The binder covered a largely helical surface of bacterial ribonuclease H, where nonpolar side chains lay among acidic ones, and reached onto the neighboring loops and N-terminal segment. All structures and changes in binding described here came from a computational model, and none was measured.

Target sequence: MSQNNNSKKLFLSTDGGARGNPGPAALGFVITDESGSVLVERGRYLGETTNNVAEYSALIDGLATALELGATDMVIKMDSELIVKQMSGEYKIKQPHLQELAKEVRVLLSQFTTYKFEHVLREFNKAADAQVNIAIDEALGK

Starting minibinder, 65 residues: RPSIAELLELFRERGLSISLADFIASMPPEDQREAKALQRSGRLQEARAIKTANWRAALERRLAQ

The binder's first helix placed I4, A5 and L8 against the target, while E9 and R12 formed salt bridges. I18 reached in from a loop, and the fourth helix contributed L44, Q45, R48, W55 and R56. Below, residues belong to the binder unless marked as the target's. Each design was built on the running best, initially the starting sequence.

The replacement Q45->L was predicted to impair binding. Glutamine had hydrogen-bonded to the backbone of target N4, N5 and S7. Leucine still lay against this segment and kept the main-chain bond to target N6, but its side chain could form no hydrogen bonds, a likely reason for the decline.

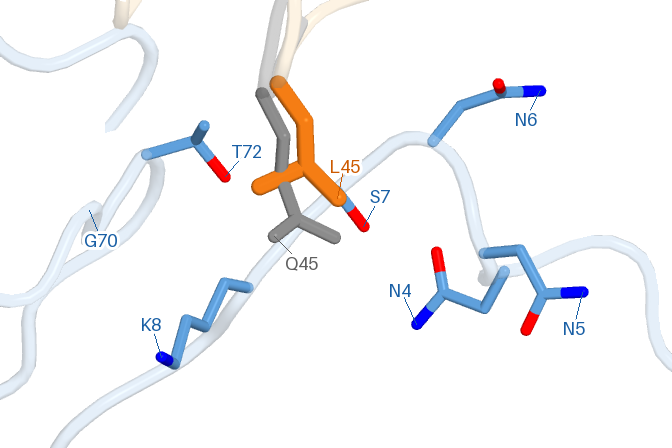
Q45->L beside target N4 to K8, with the old side chain gray, the new one orange and target residues blue. The close-ups each come from a single predicted structure, whose polar contacts are dashed; the text follows the consensus of the predictions, so the two can differ.

A design combining L8->E, R12->N and Q45->Y scored far below the running best. It gave up the leucine against target L108, the arginine paired with target E104 and the hydrogen-bonding glutamine. No reliable bound structure emerged, and the effects could not be separated.

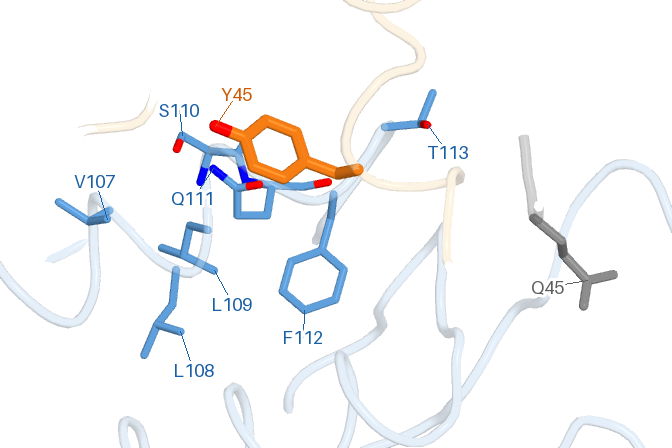
Q45->Y overlaid on the earlier pose, with target V107 to T113.

I18->T was expected to reduce affinity sharply. The loop isoleucine had rested on target E104 and V107. The smaller, more polar threonine may have covered that patch poorly, although the variant could not be placed with confidence.

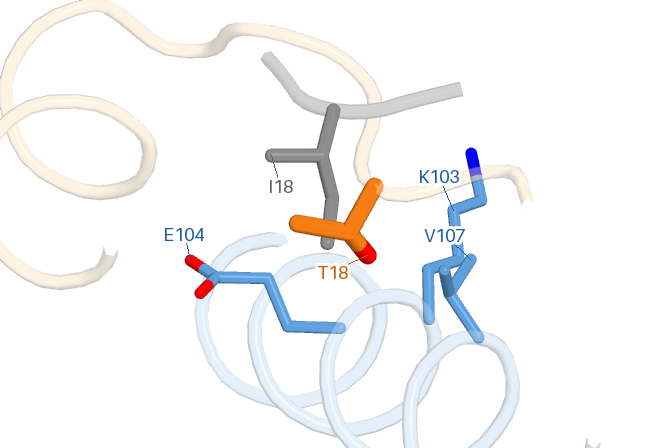
I18->T overlaid on the earlier pose, near target K103, E104 and V107.

With R12->W, binding was predicted to be severely impaired, and the binder's position became uncertain. Arginine had formed a salt bridge with target E104, despite lying near the positive target R44. Tryptophan removed the charge and added a rigid ring, either of which could have been costly.

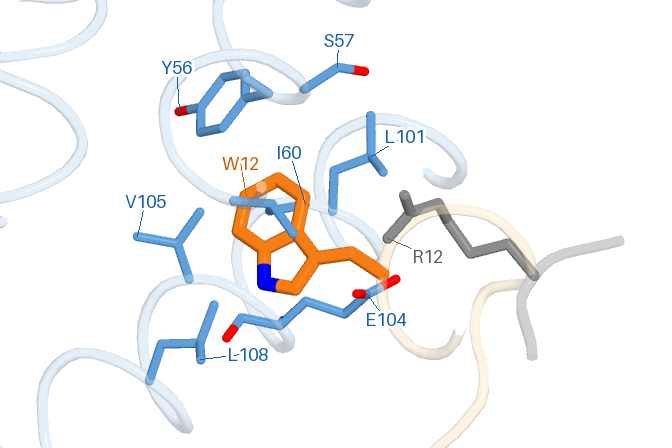
R12->W overlaid on the earlier pose, near target I60, L101 and E104.

A5->S scored far below the running best. Both alanine and serine sat against target D61, so the contacts did not explain the loss.

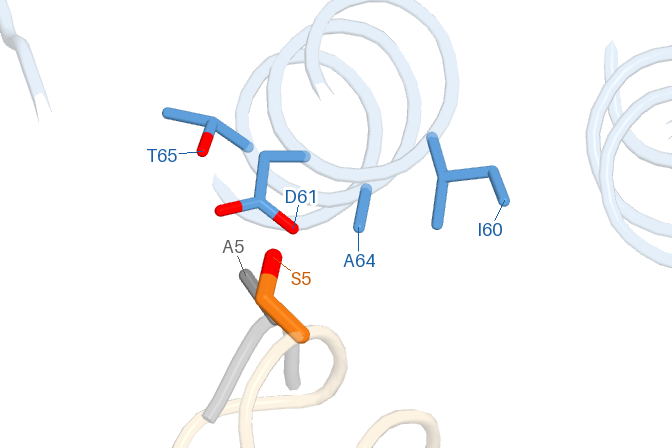
A5->S beside target D61 and A64.

Together, L8->F, R48->D and L63->R were expected to reduce affinity greatly, leaving no dependable pose. L63 had made no lasting contact, whereas L8 had touched target L108 and R48 had hydrogen-bonded to target Q111. A short, negative aspartate seemed ill suited to replace those bonds, but it was not tested alone.

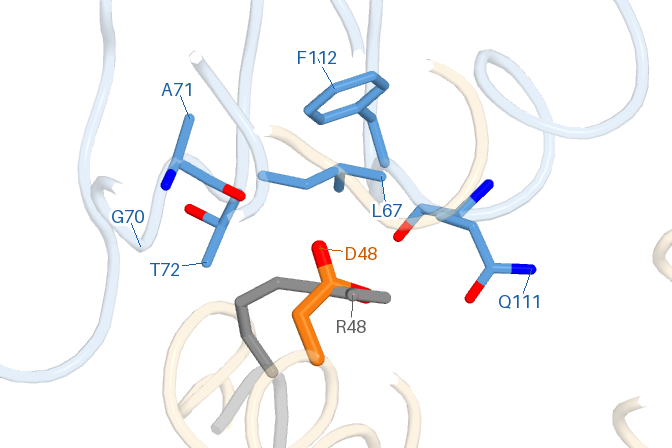
R48->D overlaid on the earlier pose, near target L67, G70 and Q111.

Q45->Y on its own was predicted to impair binding severely, and no convincing complex was found. As with leucine, the result suggested that the target's N-terminal backbone was better served by glutamine's flexible amide.

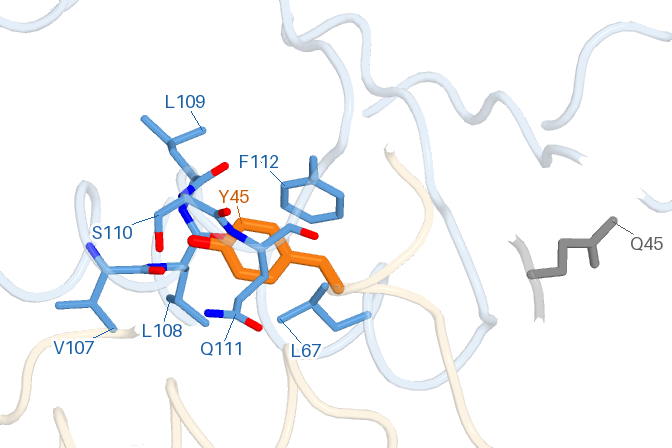
Q45->Y overlaid on the earlier pose, with target L67 and V107 to F112.

The design carrying L8->H, E9->M and R48->L scored far below the running best and had no clear binding mode. It made the residue facing target L108 more polar, while removing the groups that had formed a salt bridge with target R44 and hydrogen bonds with target Q111. Any of these changes could have contributed.

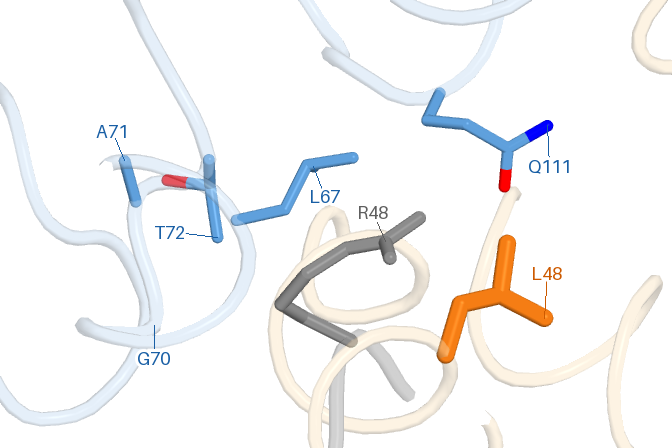
R48->L overlaid on the earlier pose, near target L67, A71 and Q111.

L8->K was expected to reduce affinity greatly. Leucine had made a nonpolar contact with target L108, and burying a charge there would mean stripping away its water. That explanation remained an inference, since lysine's contacts could not be established.

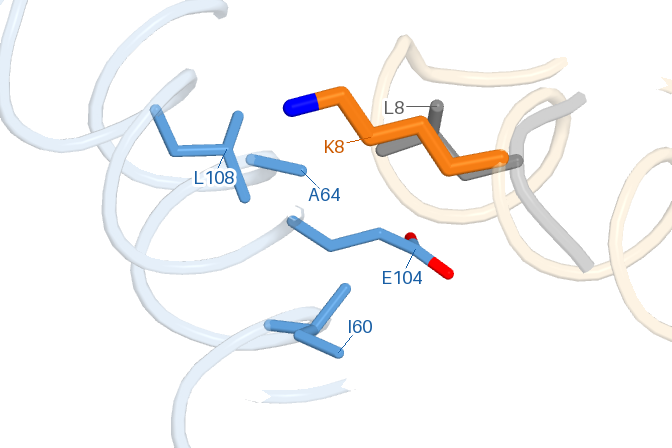
L8->K overlaid on the earlier pose, among target I60, A64, E104 and L108.

In the fourth helix, W55->T was predicted to impair binding strongly. Tryptophan had spanned target V107, L108 and Q111, whereas threonine reached only the last, adding a hydrogen bond. The binder shifted, I18 lost its packing, and L44 lost its backbone bond to target N6. Threonine probably offered too little nonpolar surface.

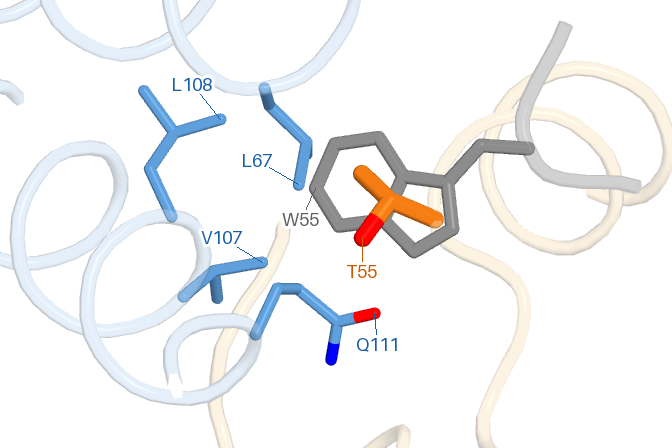
W55->T facing target V107, L108 and Q111.

Combining L8->F, R12->L and R48->Q gave a design that scored far below the running best. The original residues had engaged target L108, E104 and Q111, respectively. Leucine could not maintain the salt bridge at position 12, but without a trustworthy structure or separate tests, the cause stayed open.

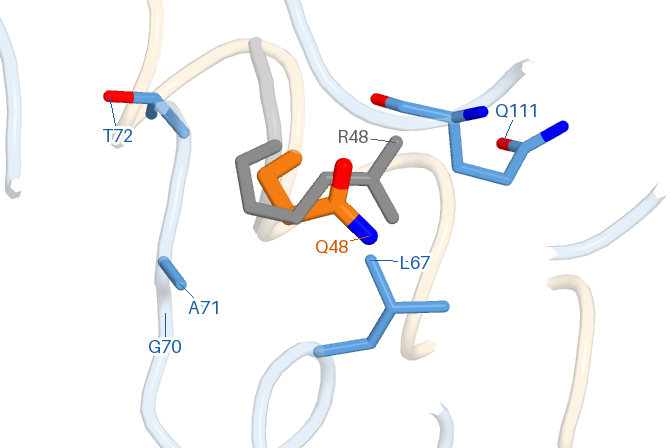
R48->Q overlaid on the earlier pose, near target L67, A71 and Q111.

E9->R, L44->P and R48->Q were jointly expected to enhance affinity, and all three were carried forward in the new running best. R9 exchanged a salt bridge with target R44 for one with target D61, though it remained near the former's positive charge. P44 kept contact with target N6, S7 and T72 but lost the backbone hydrogen bond. Q48 retained packing with target L67 and bonded to the backbone of target A71 as well as Q111. Elsewhere, F23 took over from I18 against target V107, I4 gained contact with target L67, and Q45 rearranged its hydrogen bonds. No single replacement could be credited.

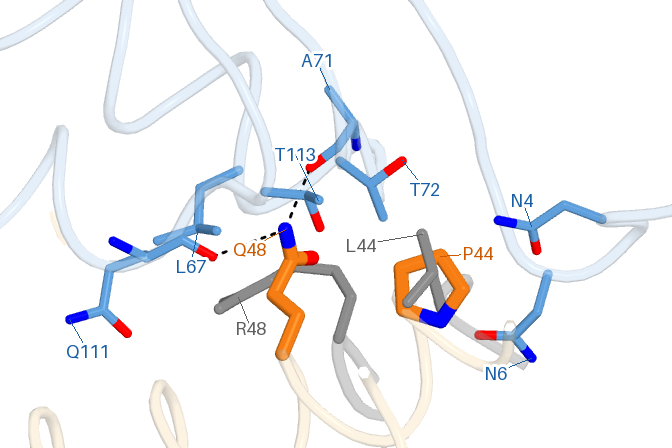
R48->Q and L44->P with target N6, L67, A71, T72 and Q111.

I4->R, R9->Q and R12->K were predicted to impair binding severely, and the variant lacked a credible pose. I4 had lain against target A64, L67 and E68, a partly nonpolar site that may have disfavored arginine. Neutral glutamine also could not preserve the salt bridge to target D61, although lysine conserved the charge at position 12.

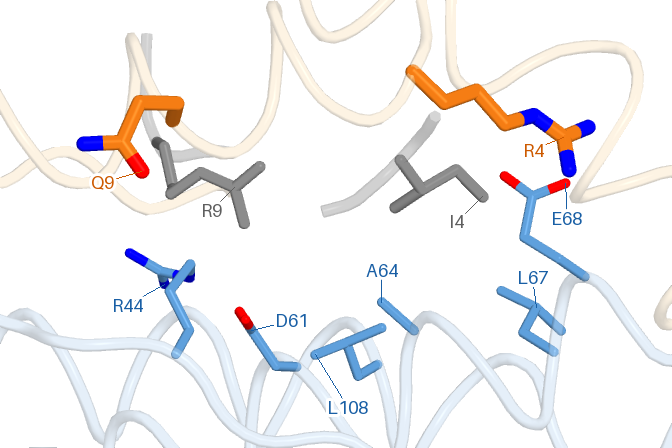
I4->R and R9->Q overlaid on the earlier pose, near target R44, D61, A64 and E68.

E46->D scored about level with the running best and was not kept. The shorter acid retained a backbone hydrogen bond to target N6 and added a side-chain bond to it, with no evident benefit.

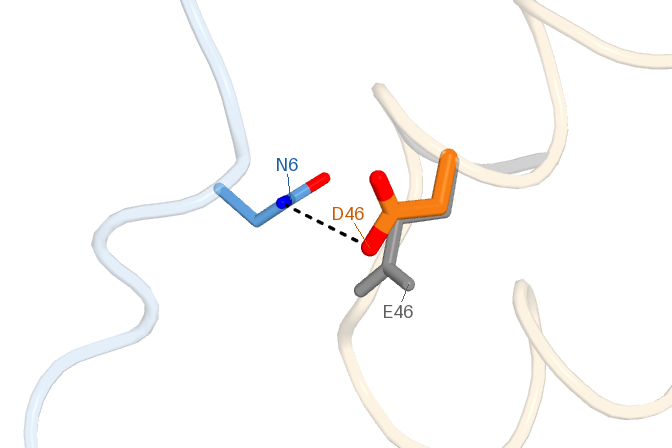
E46->D beside target N6.

W55->L was predicted to improve binding and joined the running best. Leucine kept contact with target V107 and Q111 but not L108, and I4 no longer touched target L67, so the contacts alone did not account for the gain. The contrast with threonine, tested in an earlier background, suggested that reaching target V107 with a nonpolar group mattered more than having an aromatic ring.

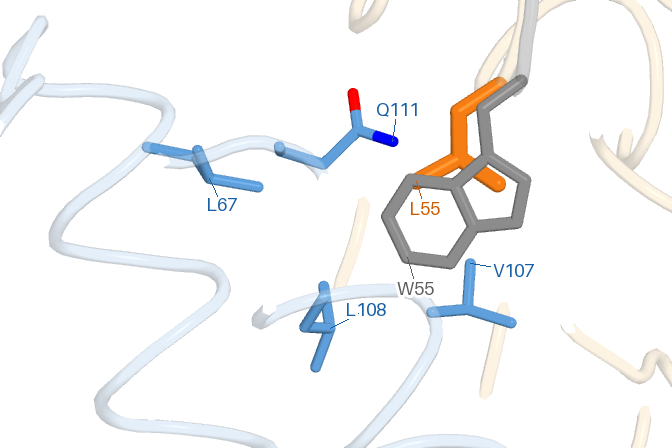
W55->L facing target V107, L108 and Q111.

A design with L8->Y, R12->H and I18->W scored far below the running best. Y8 added contact with target I60, and W18 settled on target V107, which L55 no longer touched. H12 stayed against target L101 and E104 but lacked the salt bridge. The added packing apparently did not compensate for what was lost.

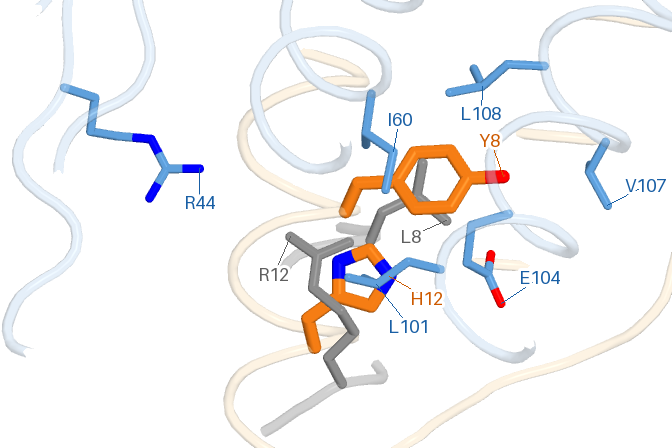
R12->H and L8->Y among target I60, L101, E104 and L108.

L8->S was expected to reduce affinity. Leucine had fitted against target E104 and L108, while serine only grazed the former. Although I4 regained contact with target L67, the small polar side chain probably left the site underfilled.

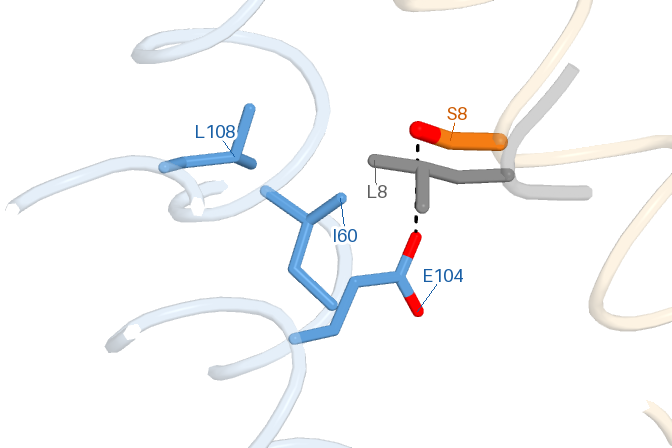
L8->S near target I60, E104 and L108.

K51->L left predicted binding essentially unchanged and was not adopted. Leucine preserved the packing against target Q111 but lost lysine's hydrogen bond to the backbone of target S110, and F23 lost contact with target V107. Those interactions appeared dispensable here.

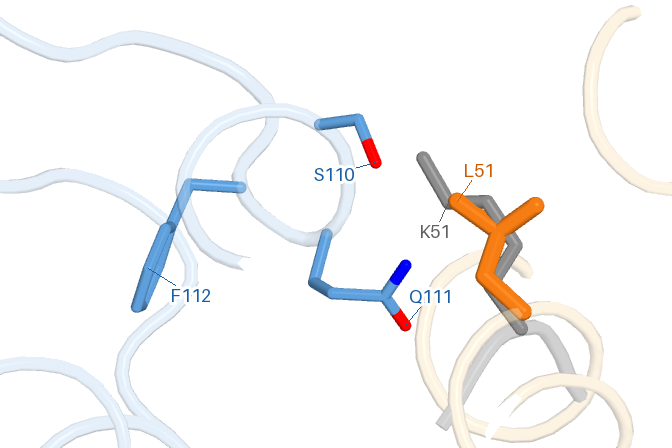
K51->L beside target S110, Q111 and F112.

R43->Y, Q48->W and K51->H together were predicted to impair binding greatly. Loop residue 43 lost its faint contact with target N6. W48 lay on target V107 and S110, away from glutamine's partners, target L67 and A71, while H51 bonded to the backbone of target Q111 instead of S110. The binder shifted, separating L8 from target E104, S17 from target E100 and F23 from target V107. Tryptophan's bulk may have contributed, but its effect was not isolated.

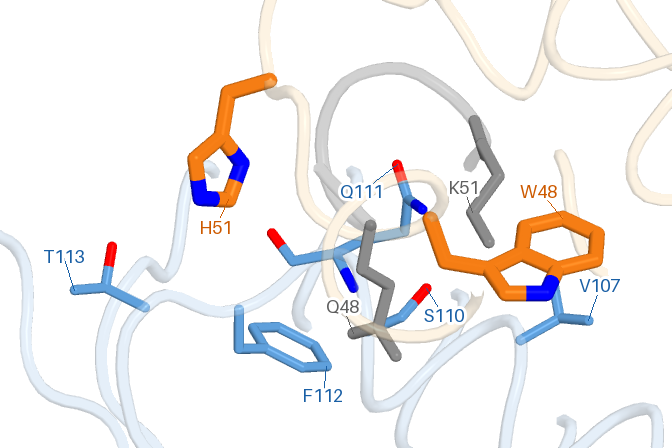
Q48->W and K51->H near target V107, S110 and Q111, with the old binder overlaid on the new pose.

The best design overall carried E9->R, L44->P, R48->Q and W55->L, and it scored far above the start, with a confidently predicted interface.

Final sequence: RPSIAELLRLFRERGLSISLADFIASMPPEDQREAKALQRSGRPQEAQAIKTANLRAALERRLAQ

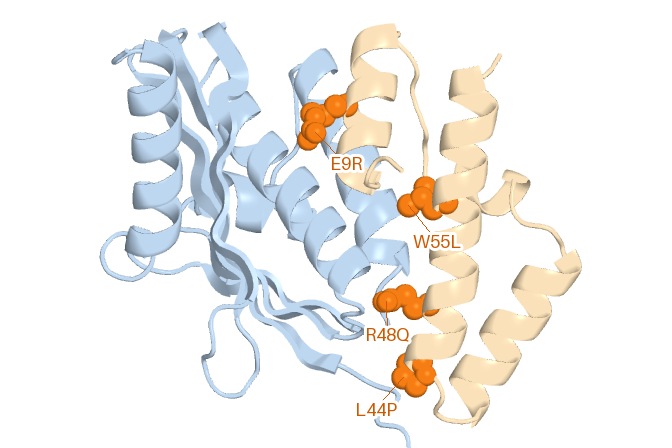
The final complex, with the target pale blue, the binder pale orange and side chains that differ from the start as orange spheres.

The predictions favored a binder with medium-sized aliphatic side chains against the target helices: I4 at target A64 and E68, L8 at target L108, and L55 at target V107. Around these, the best design paired R9, R12 and R56 with the acidic target residues D61, E104 and E68, and offered the amides of Q45 and Q48 to the target's backbone. R9, P44 and Q48 were supported only as a group, I4 was never changed alone, and R56 was untested. Positions 46 and 51 each tolerated the replacement tried. The single replacements argued for keeping A5 and I18, and for avoiding a charged or small polar residue at position 8, tryptophan at 12, leucine or tyrosine at 45, and threonine at 55.